# Replacements in a nanobody against a bacterial DUF5662 family protein

A tyrosine on a helix marks this site on the target, a bacterial DUF5662 family protein. Beside it sits a tryptophan, and nearby lie a lysine, an arginine and loops rich in nonpolar side chains. The binder is a 122-residue nanobody. Every structure and binding outcome here is computed, not measured.

Target sequence: MFESLCLSPTLRYAWLTVRHKVYVLQAGRRTGAPLLNLLLHDWHKFTPSELPHYARQFFGPADDPLGFSFAWHHHQALGKHHWEYWVMVSGHGRGGYPDGAALPMPERYVREMVADWLGASKAYDGAFPTSLSTWPRWQANFDRITLHPQTRRQAYAVAAAAVGT

Starting nanobody: DVQLVESGGGSVQAGGSLRLSCAASGRTSGIDIYAWFRQAPGKEREFVVAIDLDDDSISYADSVKGRFTISVDNAKDTVYLQMNSLKPEDTAVYYCAAKRFLRRTGRLDDYWGLGTQVTVSS

Numbering is sequential along each chain and follows no antibody scheme. In the starting model, CDR1 and CDR3 meet target Tyr85, acidic CDR2 residues pair with target Lys80 and Arg108, and framework aromatics rest on target Met88 and Leu103. Each trial modifies the working design, the best so far, and is compared with it.

## Trial 1: Ile33Ala, Asp52Asn and Leu108Ile

Placed in the starting design, Ile33Ala, Asp52Asn and Leu108Ile shift predicted binding very unfavorably. Before the change, Ile33 in CDR1 packs against target Tyr85, Trp86 and Leu103, Asp52 in CDR2 forms a salt bridge with target Lys80, and Leu108 in CDR3 lies on target Ala77 and Tyr85. The variant has no reliable pose. Less nonpolar surface, a lost charge and altered branching could each contribute, and none is kept.

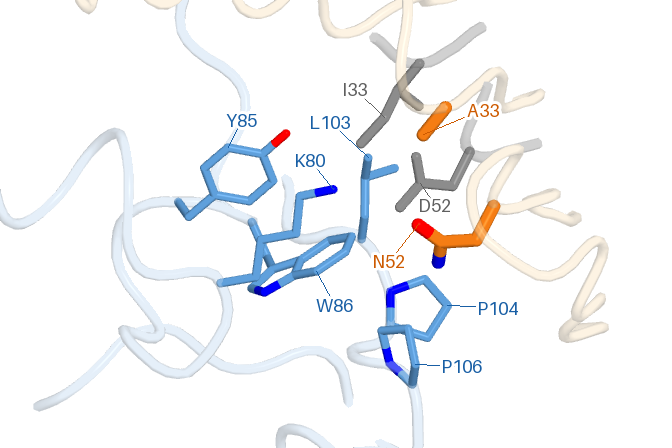
Asp52Asn and Ile33Ala near target Lys80, Tyr85, Trp86 and Leu103, with old side chains gray, new ones orange and target residues blue. Only one of the repeated predictions is pictured each time, with dashes for its possible hydrogen bonds; some don't hold up in repeat predictions, and the text doesn't count them.

## Trial 2: Ser59Arg and Asp109Glu

The bottom line on Ser59Arg with Asp109Glu is essentially unaffected predicted binding. In CDR2, Arg59 keeps the serine's contact with target Pro104 and adds a hydrogen bond to the backbone of target Met105. In CDR3, Asp109 only grazes target His92, and Glu109 has no lasting partner. The added bond brings no evident benefit, so the working design stays as it is.

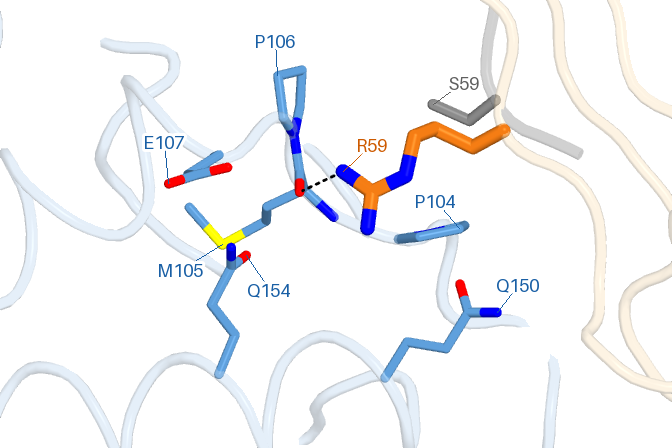
Ser59Arg beside target Pro104, Met105 and Pro106.

## Trial 3: Asp32Tyr

In terms of predicted binding, Asp32Tyr is a large step backward from the working design. Asp32 in CDR1 hydrogen-bonds to target Tyr85, whereas the tyrosine variant cannot be placed with confidence. One possibility is that a long, rigid ring does not fit here. Asp32 stays.

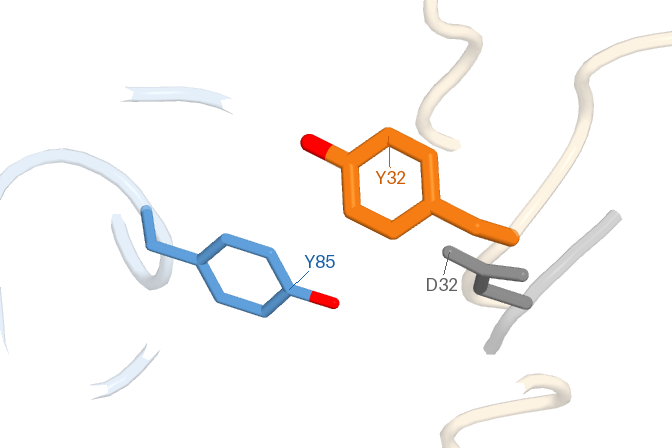
Asp32Tyr next to target Tyr85.

## Trial 4: Asp52Glu and Phe101Gln

Asp52Glu and Phe101Gln together move predicted binding in a favorable direction. Where Asp52 pairs with target Lys80, the longer Glu52 reaches target Arg108 and lies against target Trp86. In CDR3, Phe101 packs on target Ala77 and Leu78, and Gln101 trades that for a hydrogen bond to the Ala77 backbone. The extra reach of glutamate may help, but this trial cannot divide the credit. Both enter the working design.

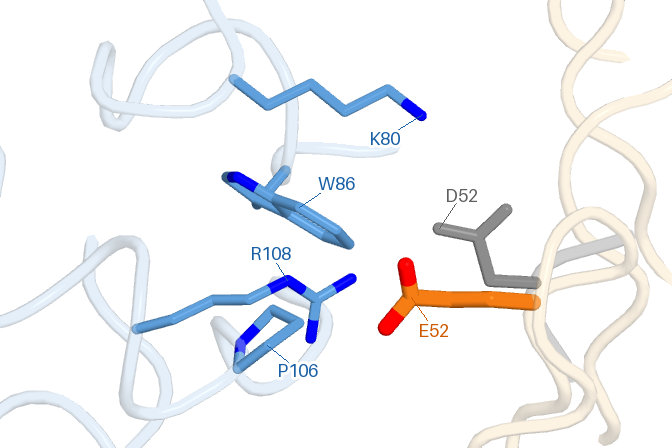
Asp52Glu among target Lys80, Trp86, Pro106 and Arg108.

## Trial 5: Lys99Arg, Leu108Ile and Asp110Asn

For Lys99Arg, Leu108Ile and Asp110Asn, all in CDR3, the prediction is much poorer binding. Lys99 hydrogen-bonds to the backbone of target Tyr85 and Val87 and packs on Tyr85 and Met88. Asp110 contacts target Met88 and bonds to the Val89 backbone, while Leu108 covers target Ala77 and Tyr85. No dependable pose emerges afterward. Backbone bonds demand precise geometry, which may explain why even conservative replacements are costly in combination. All three are dropped.

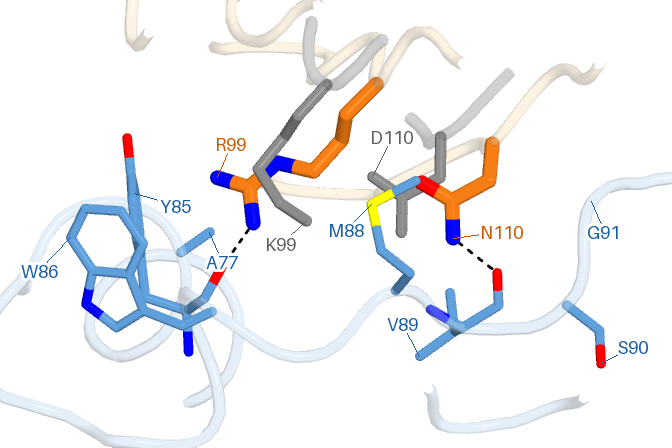
Lys99Arg and Asp110Asn along target Tyr85, Met88 and Val89.

## Trial 6: Ile33Val, Gln101Arg and Asp109Ala

Ile33Val, Gln101Arg and Asp109Ala fall far behind the working design in modelled binding. Valine shortens the side chain that touches target Tyr85, Trp86 and Leu103. Arginine puts a long cation where Gln101 bonds to the backbone of target Ala77, and alanine replaces a residue with no regular contact. The resulting pose is uncertain, so the first two are only suspects. None carries forward.

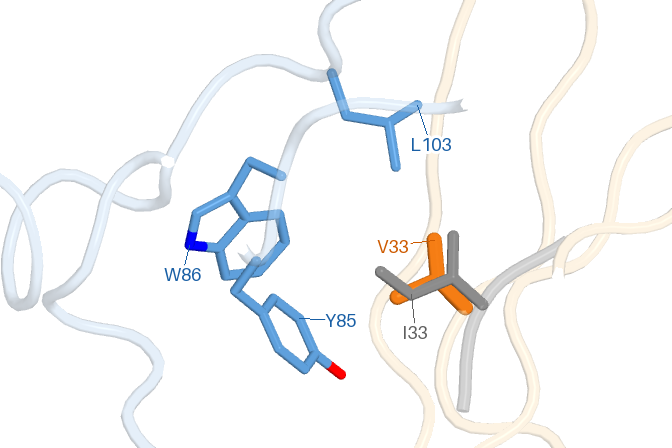
Ile33Val against target Tyr85, Trp86 and Leu103.

## Trial 7: Asp54Glu, Ser57Asp and Asp109Glu

Added to the working design, Asp54Glu, Ser57Asp and Asp109Glu shift computed binding favorably. In CDR2, Glu54 preserves the salt bridge to target Lys80. Ser57 hardly reaches target Arg108, but Asp57 pairs with it and packs on target Pro106. Glu109 remains without a steady partner. Elsewhere, binder Asp55 gains a bridge to Lys80, while Asp32 loses its bond to target Tyr85 and Asp62 its bridge to target Arg153. Better charge matching around Lys80 and Arg108 is a plausible cause, though no replacement is isolated. All three are adopted.

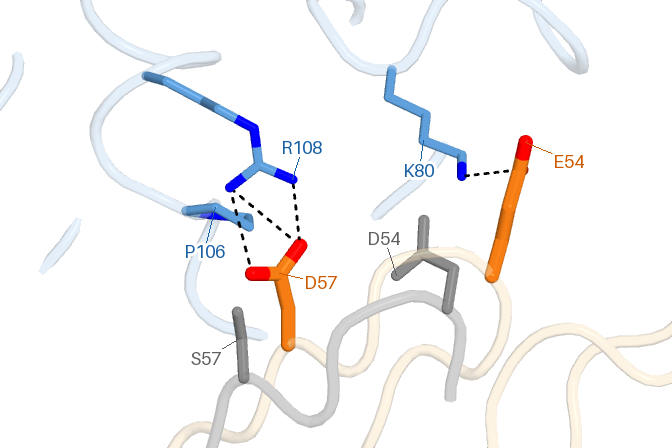
Ser57Asp and Asp54Glu facing target Lys80, Pro106 and Arg108.

## Trial 8: Ala35Arg, Thr105Asp and Tyr111His

The net result of Ala35Arg, Thr105Asp and Tyr111His is far weaker predicted binding. Ala35 in CDR1 just brushes target Leu103. In CDR3, Thr105 lightly touches target Phe70 and His74, and Tyr111 makes no consistent contact. The variant lacks a trustworthy pose, and such faint contacts do not explain the loss, although new charges near nonpolar surfaces could be costly. The set is discarded.

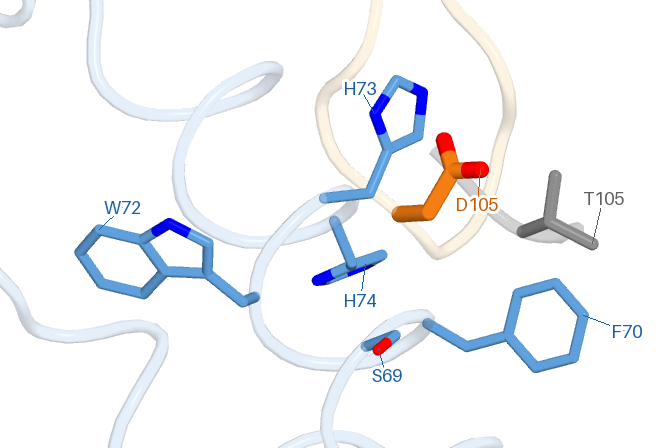
Thr105Asp near target Phe70, His73 and His74, with the variant laid onto the earlier design's pose.

## Trial 9: Tyr111Ser

For predicted binding, Tyr111Ser is neither a gain nor a loss. Neither side chain at this CDR3 position holds a contact with the target, so the ring appears dispensable at the interface. This also hints that the previous loss comes from position 35 or 105, although serine is not histidine. The working design retains Tyr111.

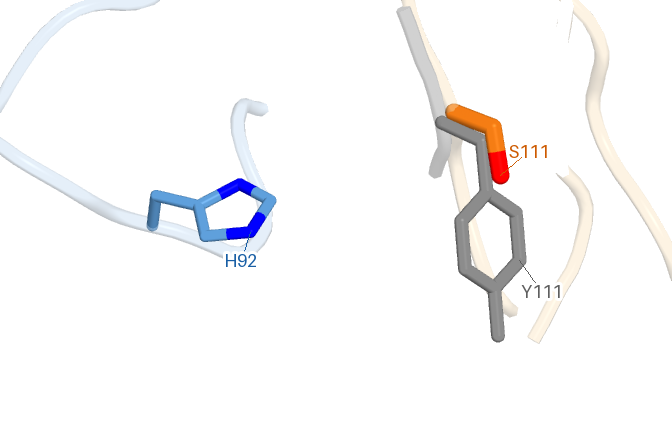
Tyr111Ser with target His92.

## Trial 10: Glu52Asp, Asp57Leu and Asp110Ile

Glu52Asp, Asp57Leu and Asp110Ile push predicted binding sharply downward. In the working design, Glu52 now pairs with target Lys80 and rests on Trp86, Asp57 pairs with target Arg108, and Asp110 bonds to the backbone of target Val89. The replacements shorten one acid and remove two, and no convincing pose remains. Disturbing polar anchors in both CDR2 and CDR3 may be too much at once. None is retained.

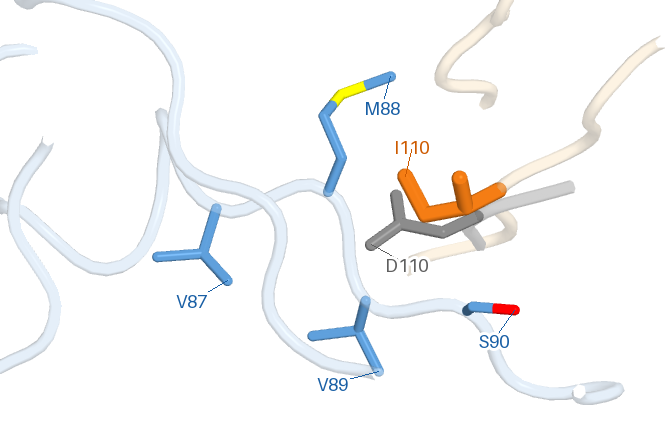
Asp110Ile beside target Val87, Met88, Val89 and Ser90.

## Trial 11: Asp32Leu

The verdict on Asp32Leu is improved predicted binding. Asp32 by now scarcely touches target Tyr85, whereas Leu32 packs against it, and binder Glu52 gains a hydrogen bond to the same tyrosine. The gain comes despite lost contacts between Ile33 and target Trp86, Lys99 and target Tyr85, and Gln101 and the target Ala77 backbone. Leucine probably covers the ring without the bulk of the tyrosine in trial 3, though that trial has a different background. Leu32 joins the working design.

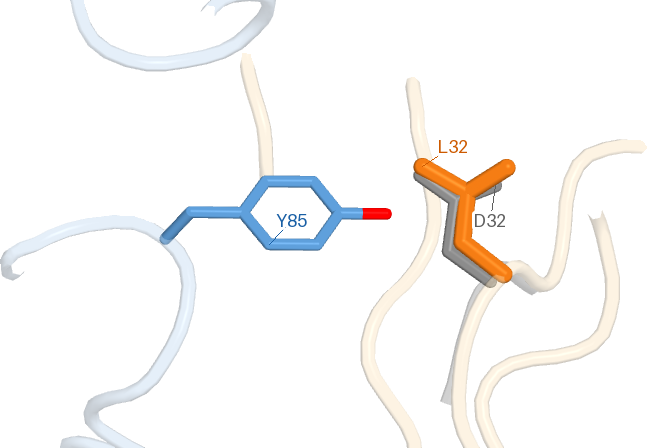
Asp32Leu next to target Tyr85.

## Trial 12: Glu52Asp and Leu108Ile

In predicted binding, Glu52Asp with Leu108Ile is a step back. Asp52 keeps the bridge to target Lys80 but gives up the glutamate's hydrogen bond to Tyr85 and its packing on Tyr85 and Trp86. Ile108 stays on target Ala77 but exchanges Tyr85 for Leu78. Binder Ile33 and Lys99 recover some contacts, while CDR2 loses packing on target Leu103, Pro104 and Pro106. Both replacements withdraw from Tyr85, a likely shared cost, and both are set aside.

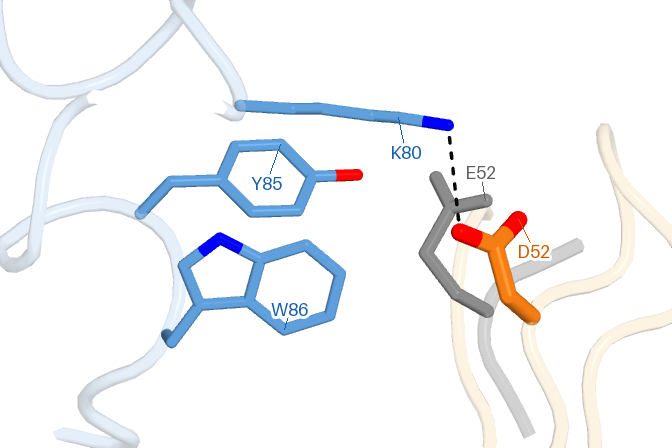
Glu52Asp near target Lys80, Tyr85 and Trp86.

## Trial 13: Asp57Tyr and Leu108Gln

Introducing Asp57Tyr and Leu108Gln shifts modelled binding unfavorably. Tyr57 spreads over target Trp86, Met105 and Pro106, but the salt bridge to target Arg108 disappears. Gln108 retains the leucine's contacts with target Ala77 and Tyr85 and adds a bond to the Ala77 backbone. The new contacts may not repay the lost charge pair, or the cost of burying an amide. The working design is unchanged.

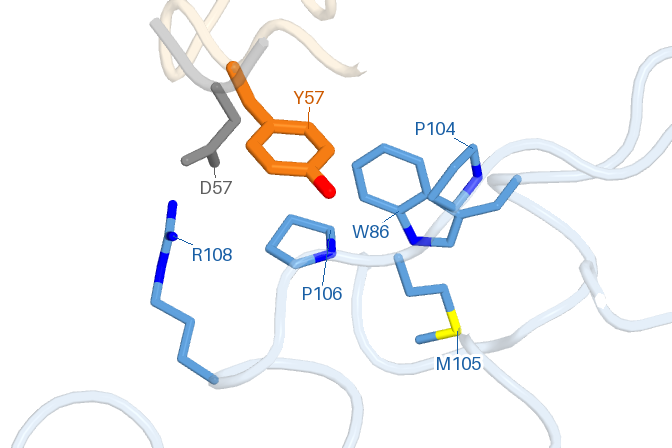
Asp57Tyr among target Trp86, Met105, Pro106 and Arg108.

## Trial 14: Gln101Phe

Gln101Phe comes out with stronger predicted binding. Gln101 at this stage only skims target Leu78, while the restored phenylalanine packs on target His74, Ala77 and Leu78. Binder Gly106 gains a backbone-to-backbone hydrogen bond with His74, and Lys99 returns to target Tyr85, although framework Trp112 loses target Tyr97. The ring seems to seat CDR3 against this helix. In hindsight, Asp52Glu is the likelier source of the gain in trial 4. Phe101 is carried forward.

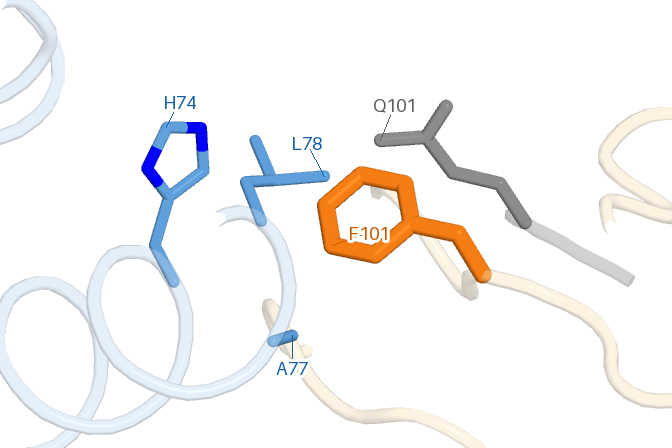
Gln101Phe facing target His74, Ala77 and Leu78.

## Trial 15: Ile33Tyr and Leu108Ile

Relative to the working design, Ile33Tyr with Leu108Ile is a setback for computed binding. Tyr33 keeps the isoleucine's contacts with target Tyr85 and Leu103, adds Met88 and bonds to the Tyr85 backbone. However, Ile108 loses target Tyr85, as does binder Lys99, and the hydrogen bonds from Gly106 and Arg107 to target His74 and His73 vanish. CDR3 may be displaced by either replacement, and neither is kept.

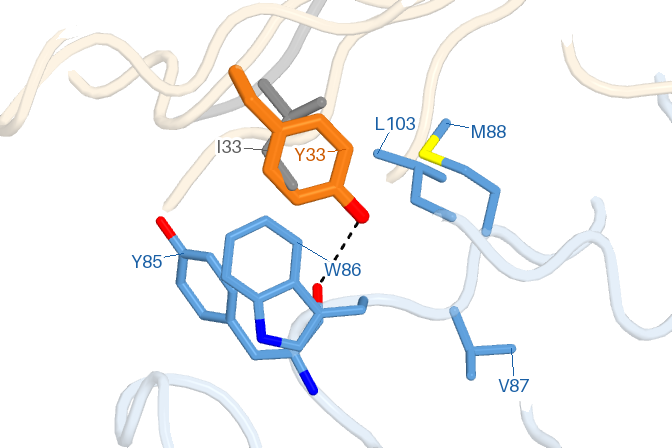
Ile33Tyr near target Tyr85, Met88 and Leu103.

## Trial 16: Asp110Ile

On its own, Asp110Ile moves predicted binding unfavorably. Ile110 still packs on target Met88 and Val89, but the hydrogen bond to the Val89 backbone is gone. Binder Lys99 gains bonds to the backbone of target Glu84 and Tyr85 yet loses its packing on Tyr85, and the CDR3 bonds to target His73 and His74 break. The aspartate appears to help position the whole loop, and it stays.

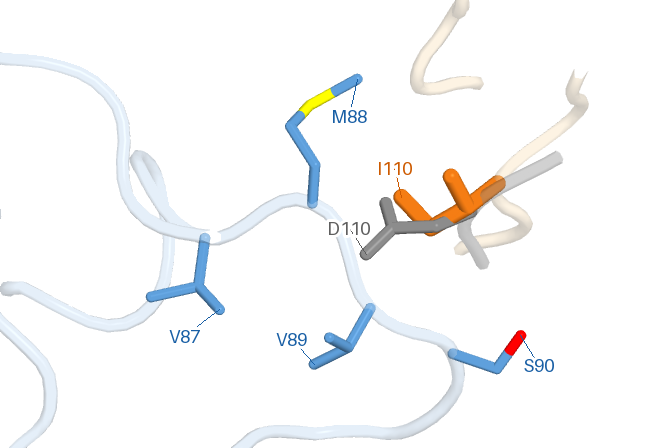
Asp110Ile along target Val87, Met88, Val89 and Ser90.

## The resulting design

The best design overall comes from trial 14 and carries Asp32Leu, Asp52Glu, Asp54Glu, Ser57Asp and Asp109Glu, with position 101 back at phenylalanine. Its predicted binding is far better than that of the starting nanobody, and its interface is modelled with confidence.

Final nanobody: DVQLVESGGGSVQAGGSLRLSCAASGRTSGILIYAWFRQAPGKEREFVVAIELEDDDISYADSVKGRFTISVDNAKDTVYLQMNSLKPEDTAVYYCAAKRFLRRTGRLEDYWGLGTQVTVSS

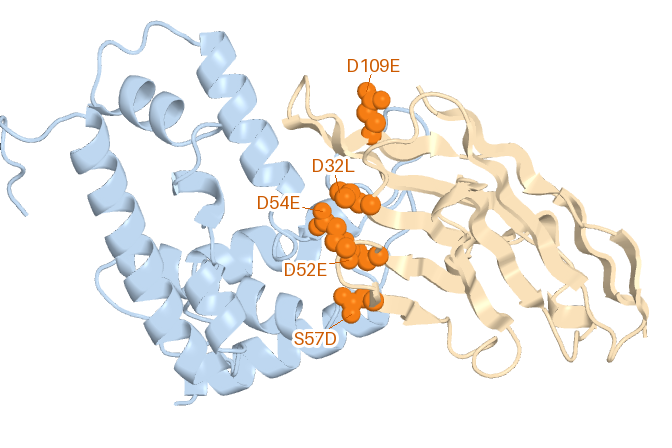
The whole final complex, with the target pale blue, the binder pale orange and side chains that differ from the start as orange spheres.

## What this target wants from a binder

The predictions favor surrounding target Tyr85 with aliphatic side chains at binder positions 32, 33 and 108, supported by Lys99 and Glu52. Leucine at 32 is supported by a trial of its own, whereas Ile33 and Leu108 are only ever replaced alongside other changes.

Target Lys80 and Arg108 favor an acidic CDR2, with glutamate at 52 and 54 and aspartate at 55 and 57. The helix bearing target His74, Ala77 and Leu78 prefers phenylalanine to glutamine at binder position 101. The loop at target Met88 and Val89 prefers Asp110, which can bond to its backbone, over isoleucine. Framework Phe37, Phe47 and Trp112 cover target Met88 and Leu103 but go untested, while binder positions 59, 109 and 111 appear tolerant of the changes in the neutral trials.

The predictions argue against tyrosine at 32, isoleucine at 110, and combinations that strip acids from CDR2 or pull side chains away from target Tyr85. They also warn against judging a replacement by its new contacts alone, since several variants gain contacts locally and still lose predicted binding.